# Mutating a minibinder against an archaeal SprT-like protein

The starting design is a 66-residue helical minibinder that lays its second helix against an archaeal SprT-like domain-containing protein. All structures and outcomes here are computed predictions, not laboratory measurements.

Target, possibly one domain of the protein: MLSADLVFRAKVVYLILSKDTEEALKLLSSHYGVVEPKLKVGIPKRYSKNPACYVSKNRTIHVSRREILWNPHVILHEFYHHLRRVTNAQGGIEKYANNFAKNYLEAYRKTTSET

Starting binder: MEEKLKRLIKAGGDDKELPTEDLALYLKIMHKLMSRGYMEGKKTAAEKRRVFMKEARKMLKEAAKQ

Predicted structure:
């Protein structure tokens, strides 16, 4: 039996894959009770080697190319940094951001798999 | 079952009171359609519903064999 939390996480991944990332961010923000982050294409010079980054000063997720807007792992990784910053948690640990994204992707796999 | 699936595509999966299993089924169908590339390009709401229902009926038929 699939839990409501599992299927919620799957829906978020689905929205990003289906090119509705702004709706996914709205659902995520509502779910965690935080302000919605901004989403932009274009990486600040300081982060030029990254496919994406989160800039806490203006609460913005930046992606290097438009295609990354629809990459669930990248978007969820940066959303985790947003979540940590706005909830006054200690800084964004890359390991935890990756695990957050992986948990969402696994939920999608489980929900959409026949096996 | 079929009427439930029609309600699902009309709501776009956004109904907060939708049972978890119905939302999961909706996501399974949409995942299949995306993986086949059918959701690419511009399609009318009627075309999306028709393709959705065709895949949904196929999945229900396969489930009945189990």

Along binder helix 2, T20, L23 and A24 gather around target V7, and L27 sits among target A10, K11, Y14 and T111. Binder M30 and M34 lean on target Y14, binder K28 meets target T111 and T112, and binder H31 hydrogen-bonds to target Y108.

All mutations are in the binder. Each variant is built on and compared with the template, the best design so far.

## L27F and M30L

Binder L27 lies mid-interface, sharing target Y14 with binder M30. Changing them to phenylalanine and leucine ranks far worse. No reliable bound arrangement emerges, so contacts cannot explain the loss.

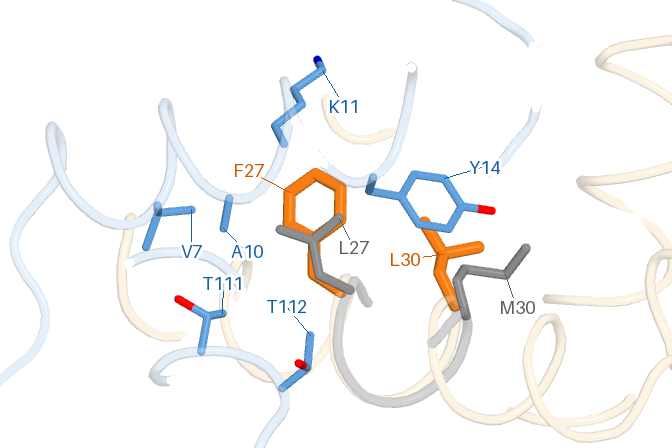
L27F and M30L near target K11, Y14 and T111, with old side chains gray, new ones orange and target residues blue. Dashes in these pictures mark polar contacts in a single prediction; only those that persist from model to model count as bonds in the text.

## Y26W and A64K

Binder Y26, on helix 2, only grazes target Y14, while binder A64, on helix 3, has no lasting contact. Predicted affinity rises sharply, and this variant becomes the template.

The tryptophan rests against target Y14, and binder T20 picks up target A4. Since the new lysine stays off the interface, better ring packing is the likelier cause, though neither mutation is tested alone.

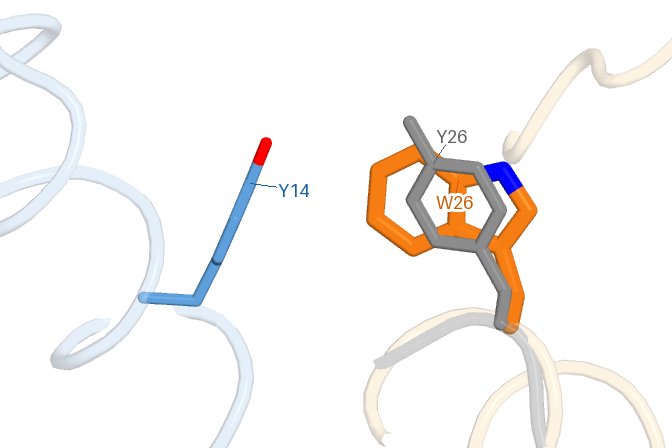
Y26W beside target Y14.

## D15T and K48D

Binder loop residue D15 forms a salt bridge with target K11, and binder K48, on helix 3, brushes target S18. This variant ranks worse.

Threonine hydrogen-bonds to target K11 but cannot pair with its charge, and the new aspartate only skims target Y14. The missing salt bridge may contribute.

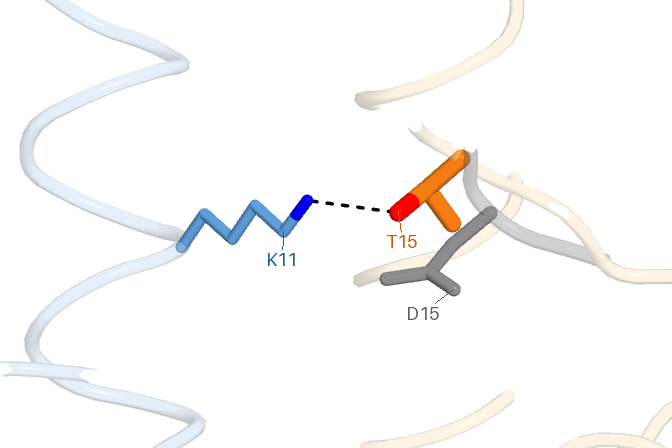
D15T beside target K11.

## L23E and L27T

Both leucines touch target K11, and binder L23 also covers target V7. Making them polar brings a predicted loss.

Glutamate keeps those neighbors and adds a salt bridge to target K11. The shorter threonine retains target A10 and T111 but loses target K11 and Y14. The new charge pair apparently cannot make up for reduced hydrophobic packing.

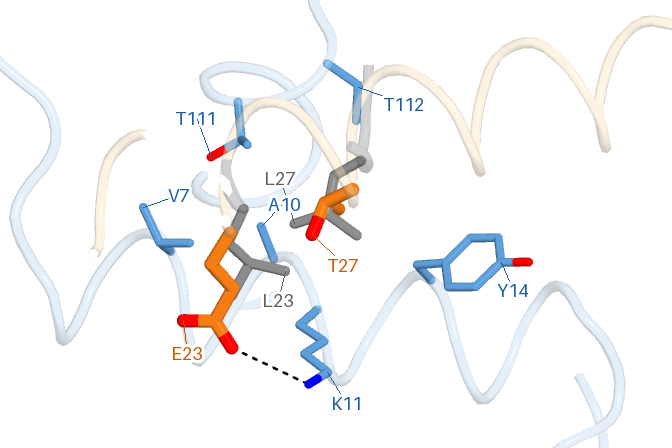
L23E and L27T among target V7, A10, K11, Y14 and T111.

## L23N and L27Y

The same leucines, spanning target V7 to Y14, now become asparagine and tyrosine. The variant is predicted to bind far worse. Its placement is too uncertain to read contacts from, though a buried amide or a crowded ring could be responsible.

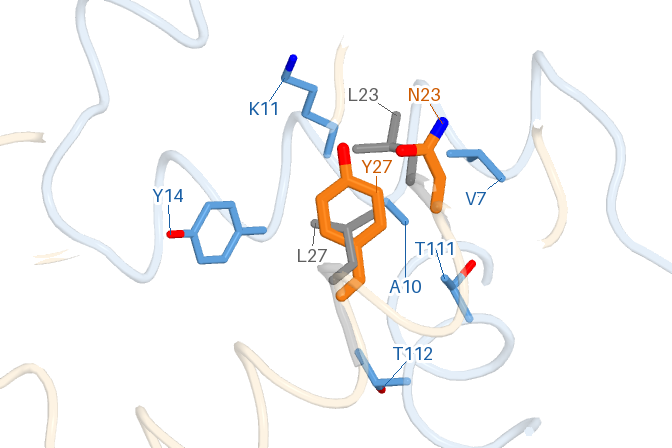
L23N and L27Y with target V7, K11, Y14 and T111.

## T20I and K28L

Binder T20 touches target A4 and V7, while binder K28 lies against target T111 and T112. With both made hydrophobic, predicted affinity is essentially unchanged, and the template stays.

Isoleucine additionally reaches target L2 and S3, and leucine trades target T111 for E114. Binder A24 and M34 lose target V7 and L17 respectively, so the packing seems merely redistributed.

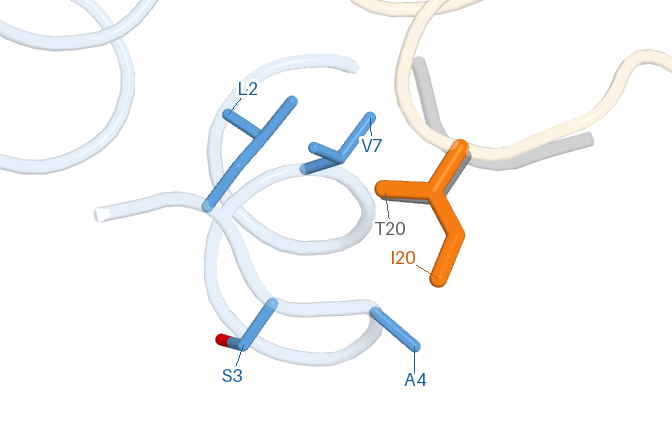
T20I near target L2, S3, A4 and V7.

## A24F and K28R

Small binder A24 faces target V7, one helical turn from binder K28 at target T111 and T112. Enlarging both ranks worse.

Phenylalanine spans target L2, V7 and T111, while arginine hydrogen-bonds to the backbone of target T111 and touches target E114. These added contacts do not explain the loss, although binder T20 slipping from target A4 to S3 suggests a displaced helix.

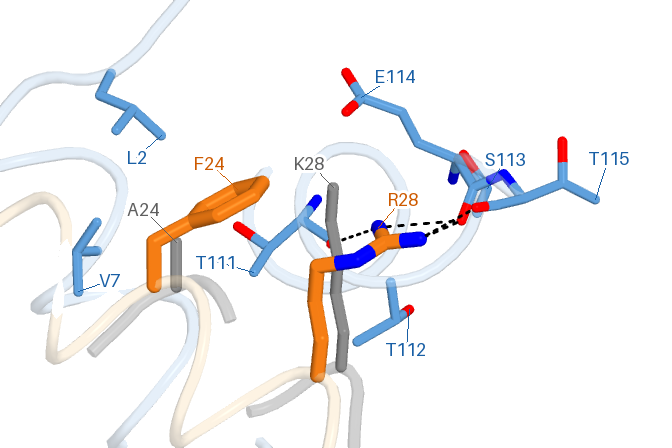
A24F and K28R with target L2, V7, T111 and E114.

## H31M and K48N

Binder H31 both hydrogen-bonds to and rests against target Y108, whereas binder K48 hardly reaches target S18. Predicted affinity falls steeply.

Methionine contacts target Y108, T111 and T112 without the hydrogen bond, and asparagine finds no stable partner. Packing also thins at target V7, K11 and Y14, suggesting that the histidine helps position the whole helix.

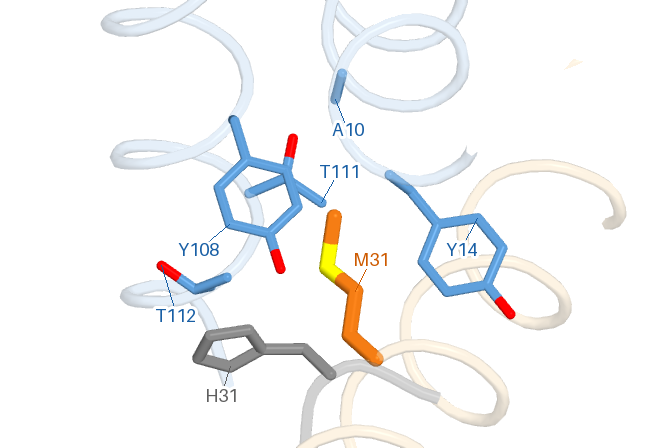
H31M near target Y108, T111 and T112.

## W26F and Y38D

Binder W26 lies against target Y14, and binder Y38 occupies a loop with no persistent target contact. The variant ranks better and takes over as the template.

Phenylalanine keeps the ring contact, and the aspartate remains off the interface. Hydrogen bonds appear between binder D15 and target K11, through backbone, and from binder K48 to the backbone of target S18, while binder M34 loses target L17. The binder may settle differently, but neither mutation can be credited alone.

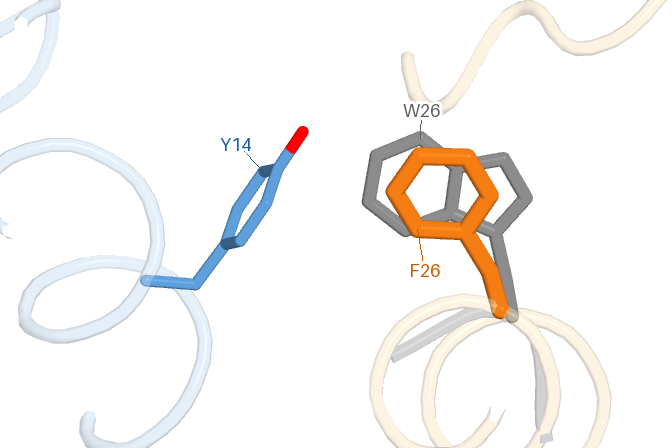
W26F beside target Y14.

## D15E and L27F

Binder D15 holds target K11 by a salt bridge and a backbone hydrogen bond, and binder L27 touches the same lysine. Enlarging both gives a predicted loss.

Glutamate forfeits both links and only grazes target Y14 and L15, so side-chain length appears to matter as well as charge. Phenylalanine keeps leucine's neighbors, but binder T20, L23 and A24 shed contacts, as though the ring props the helix away.

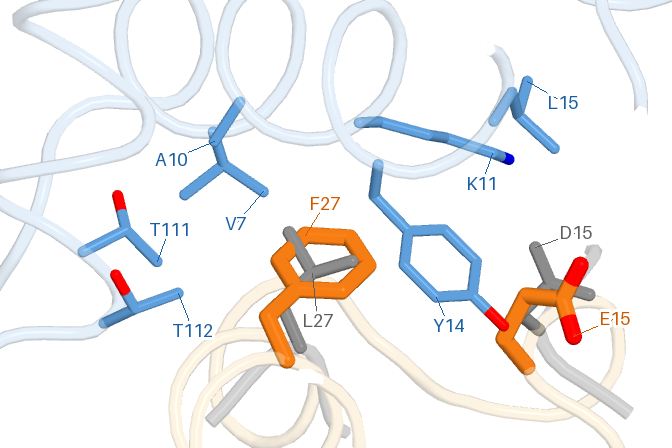
D15E and L27F among target K11, Y14, L15 and T111.

## D14S and F26W

Binder loop residue D14 has no regular partner, and binder F26, against target Y14, returns to tryptophan. The variant ranks about the same, leaving the template in place.

Serine makes no lasting contact, and tryptophan still meets target Y14, so either ring seems suitable. The recently gained hydrogen bonds to target K11 and S18 disappear, suggesting that they contribute little.

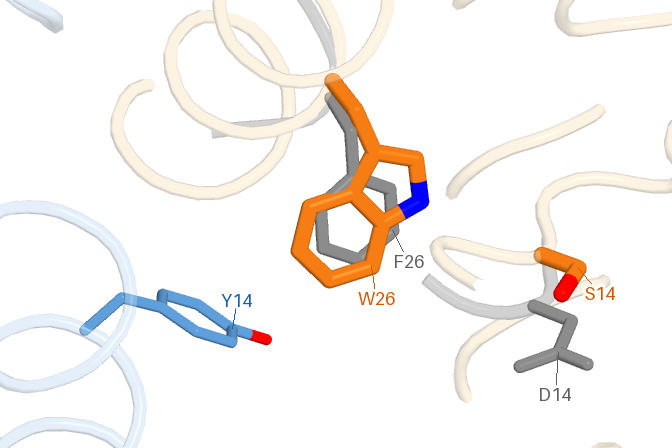
F26W and D14S, shown with target Y14.

## T20V and M30I

Binder T20 sits on target A4 and V7, and binder M30 on target Y14. This pair of mutations is predicted to bind worse.

Both replacements keep the same partners, leaving the loss unexplained by contacts. Possibly isoleucine, branched near the backbone, fits the tyrosine less comfortably than flexible methionine.

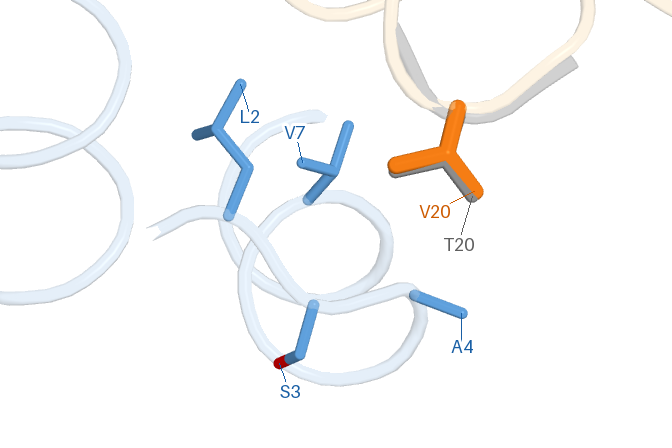
T20V near target A4 and V7.

## L23W and M30W

Tryptophans replace binder L23, over target V7 and K11, and binder M30, beside target Y14. The predicted loss is large.

Binder W23 extends to target Y14, and binder W30 to target L17 and S18. Meanwhile binder D15 abandons target K11 for Y14, and binder A24 leaves target V7. The bulky rings probably gain their contacts at their neighbors' expense.

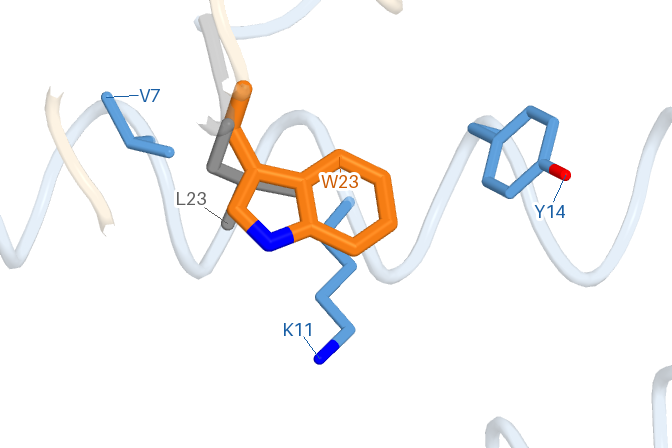
L23W with target V7, K11 and Y14.

## L23F and K28N

Binder L23 covers target V7 and K11, and binder K28 runs along target T111 and T112. The variant ranks far worse.

Phenylalanine keeps leucine's partners, while asparagine hydrogen-bonds to the backbone of target T112 and touches target T115. Binder D15 again loses its hold on target K11, hinting that a ring at binder position 23 disturbs this pairing.

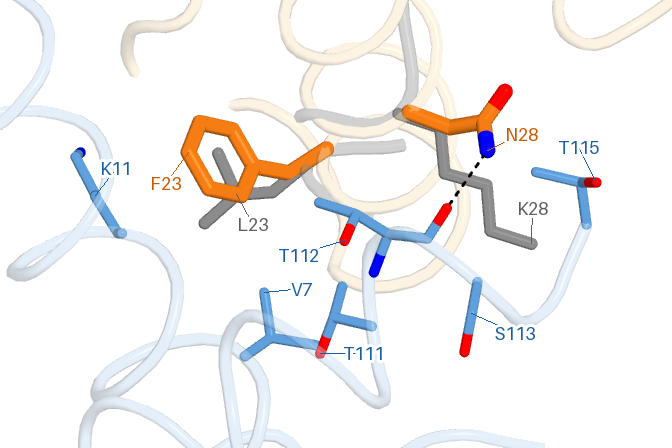
L23F and K28N near target V7, K11, T112 and T115.

## L27F and K48L

Binder L27 nestles among target A10, K11, Y14 and T111, and binder K48 bonds to the backbone of target S18. Predicted affinity drops sharply.

The new leucine cannot make that bond and disengages. Phenylalanine occupies the same site as before, but binder L23 loses target K11 and binder A24 loses target V7. The same happens when L27F accompanies D15E, which points to an oversized ring.

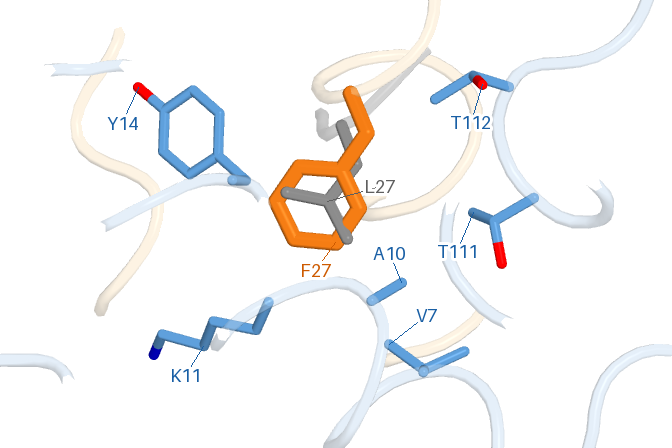
L27F among target A10, K11, Y14 and T111.

## K16M and M30Y

Binder loop residue K16 lightly brushes target K11 and E23, and binder M30 leans on target Y14. The variant is predicted to bind far worse.

The new methionine has no stable contact. Tyrosine reaches target Y14 and S18, but binder M34 loses that serine, and binder T20 and A24 also lose contacts. A rigid ring here may tilt the helix.

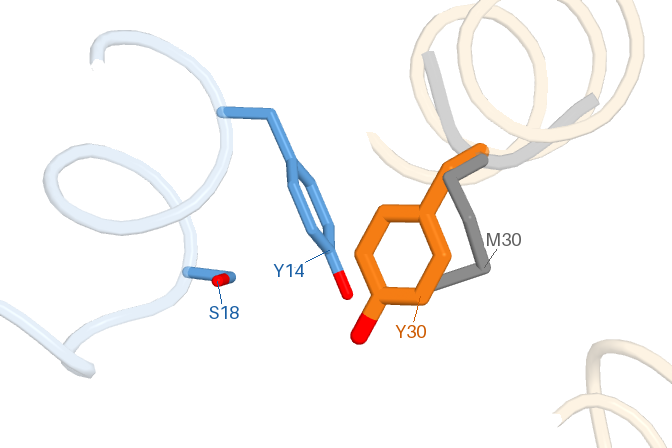
M30Y beside target Y14 and S18.

## L23Y and H31Y

Tyrosines replace binder L23, against target V7 and K11, and binder H31, the hydrogen-bond partner of target Y108. A large predicted loss follows.

Both rings retain the old packing partners, but the bond to target Y108 vanishes, as do binder D15's links to target K11 and binder A24's contact with target V7. Either mutation could be responsible, since each echoes an earlier disruption.

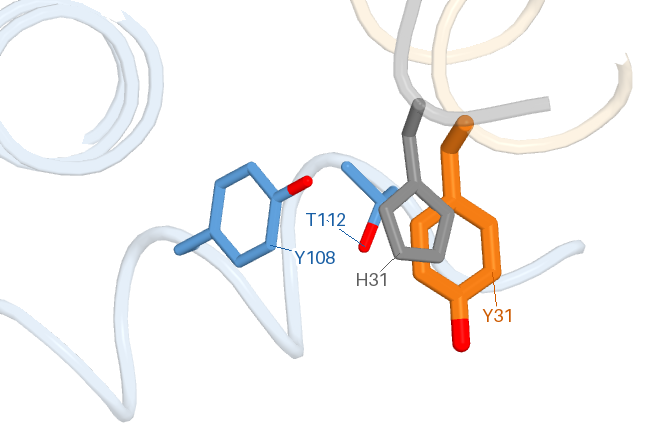
H31Y beside target Y108 and T112.

## The final design: Y26F, Y38D and A64K

The best design overall is the W26F and Y38D variant, which also inherits A64K. It ranks far better than the start, and its interface is predicted with confidence.

Final binder: MEEKLKRLIKAGGDDKELPTEDLALFLKIMHKLMSRGDMEGKKTAAEKRRVFMKEARKMLKEAKKQ

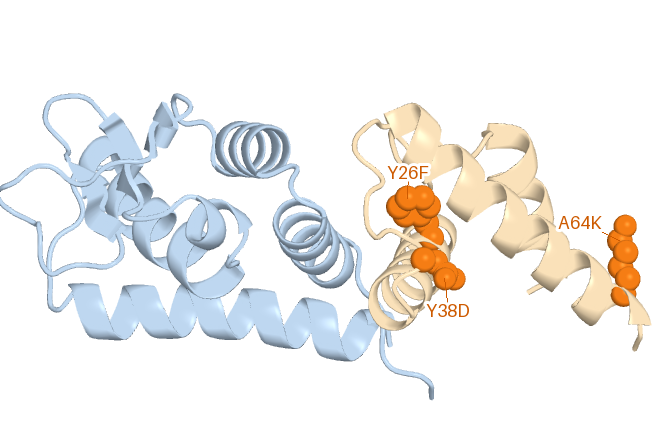
The final complex, with the target pale blue, the binder pale orange and side chains that differ from the start as orange spheres.

## What this target wants

Because the mutations come in pairs, single-position preferences are inferences. The predictions favor a helix with medium-sized hydrophobic side chains at its center: binder L23 over target V7 and K11, and binder L27 among target A10, K11, Y14 and T111. Around target Y14, they favor phenylalanine or tryptophan at binder position 26 and flexible methionine at 30. Binder M34 also packs there but is untested.

The favored polar anchors are binder D15, paired with target K11, and binder H31, hydrogen-bonded to target Y108. Keeping binder A24 small and retaining binder K48 also looks preferable, while binder positions 20 and 28 tolerate isoleucine and leucine together without benefit.

The predictions disfavor aromatic rings at binder positions 23, 24, 27 and 30, polar replacements for the central leucines, and changes to either anchor. On this surface, extra bulk often adds local contacts while appearing to spoil the fit elsewhere.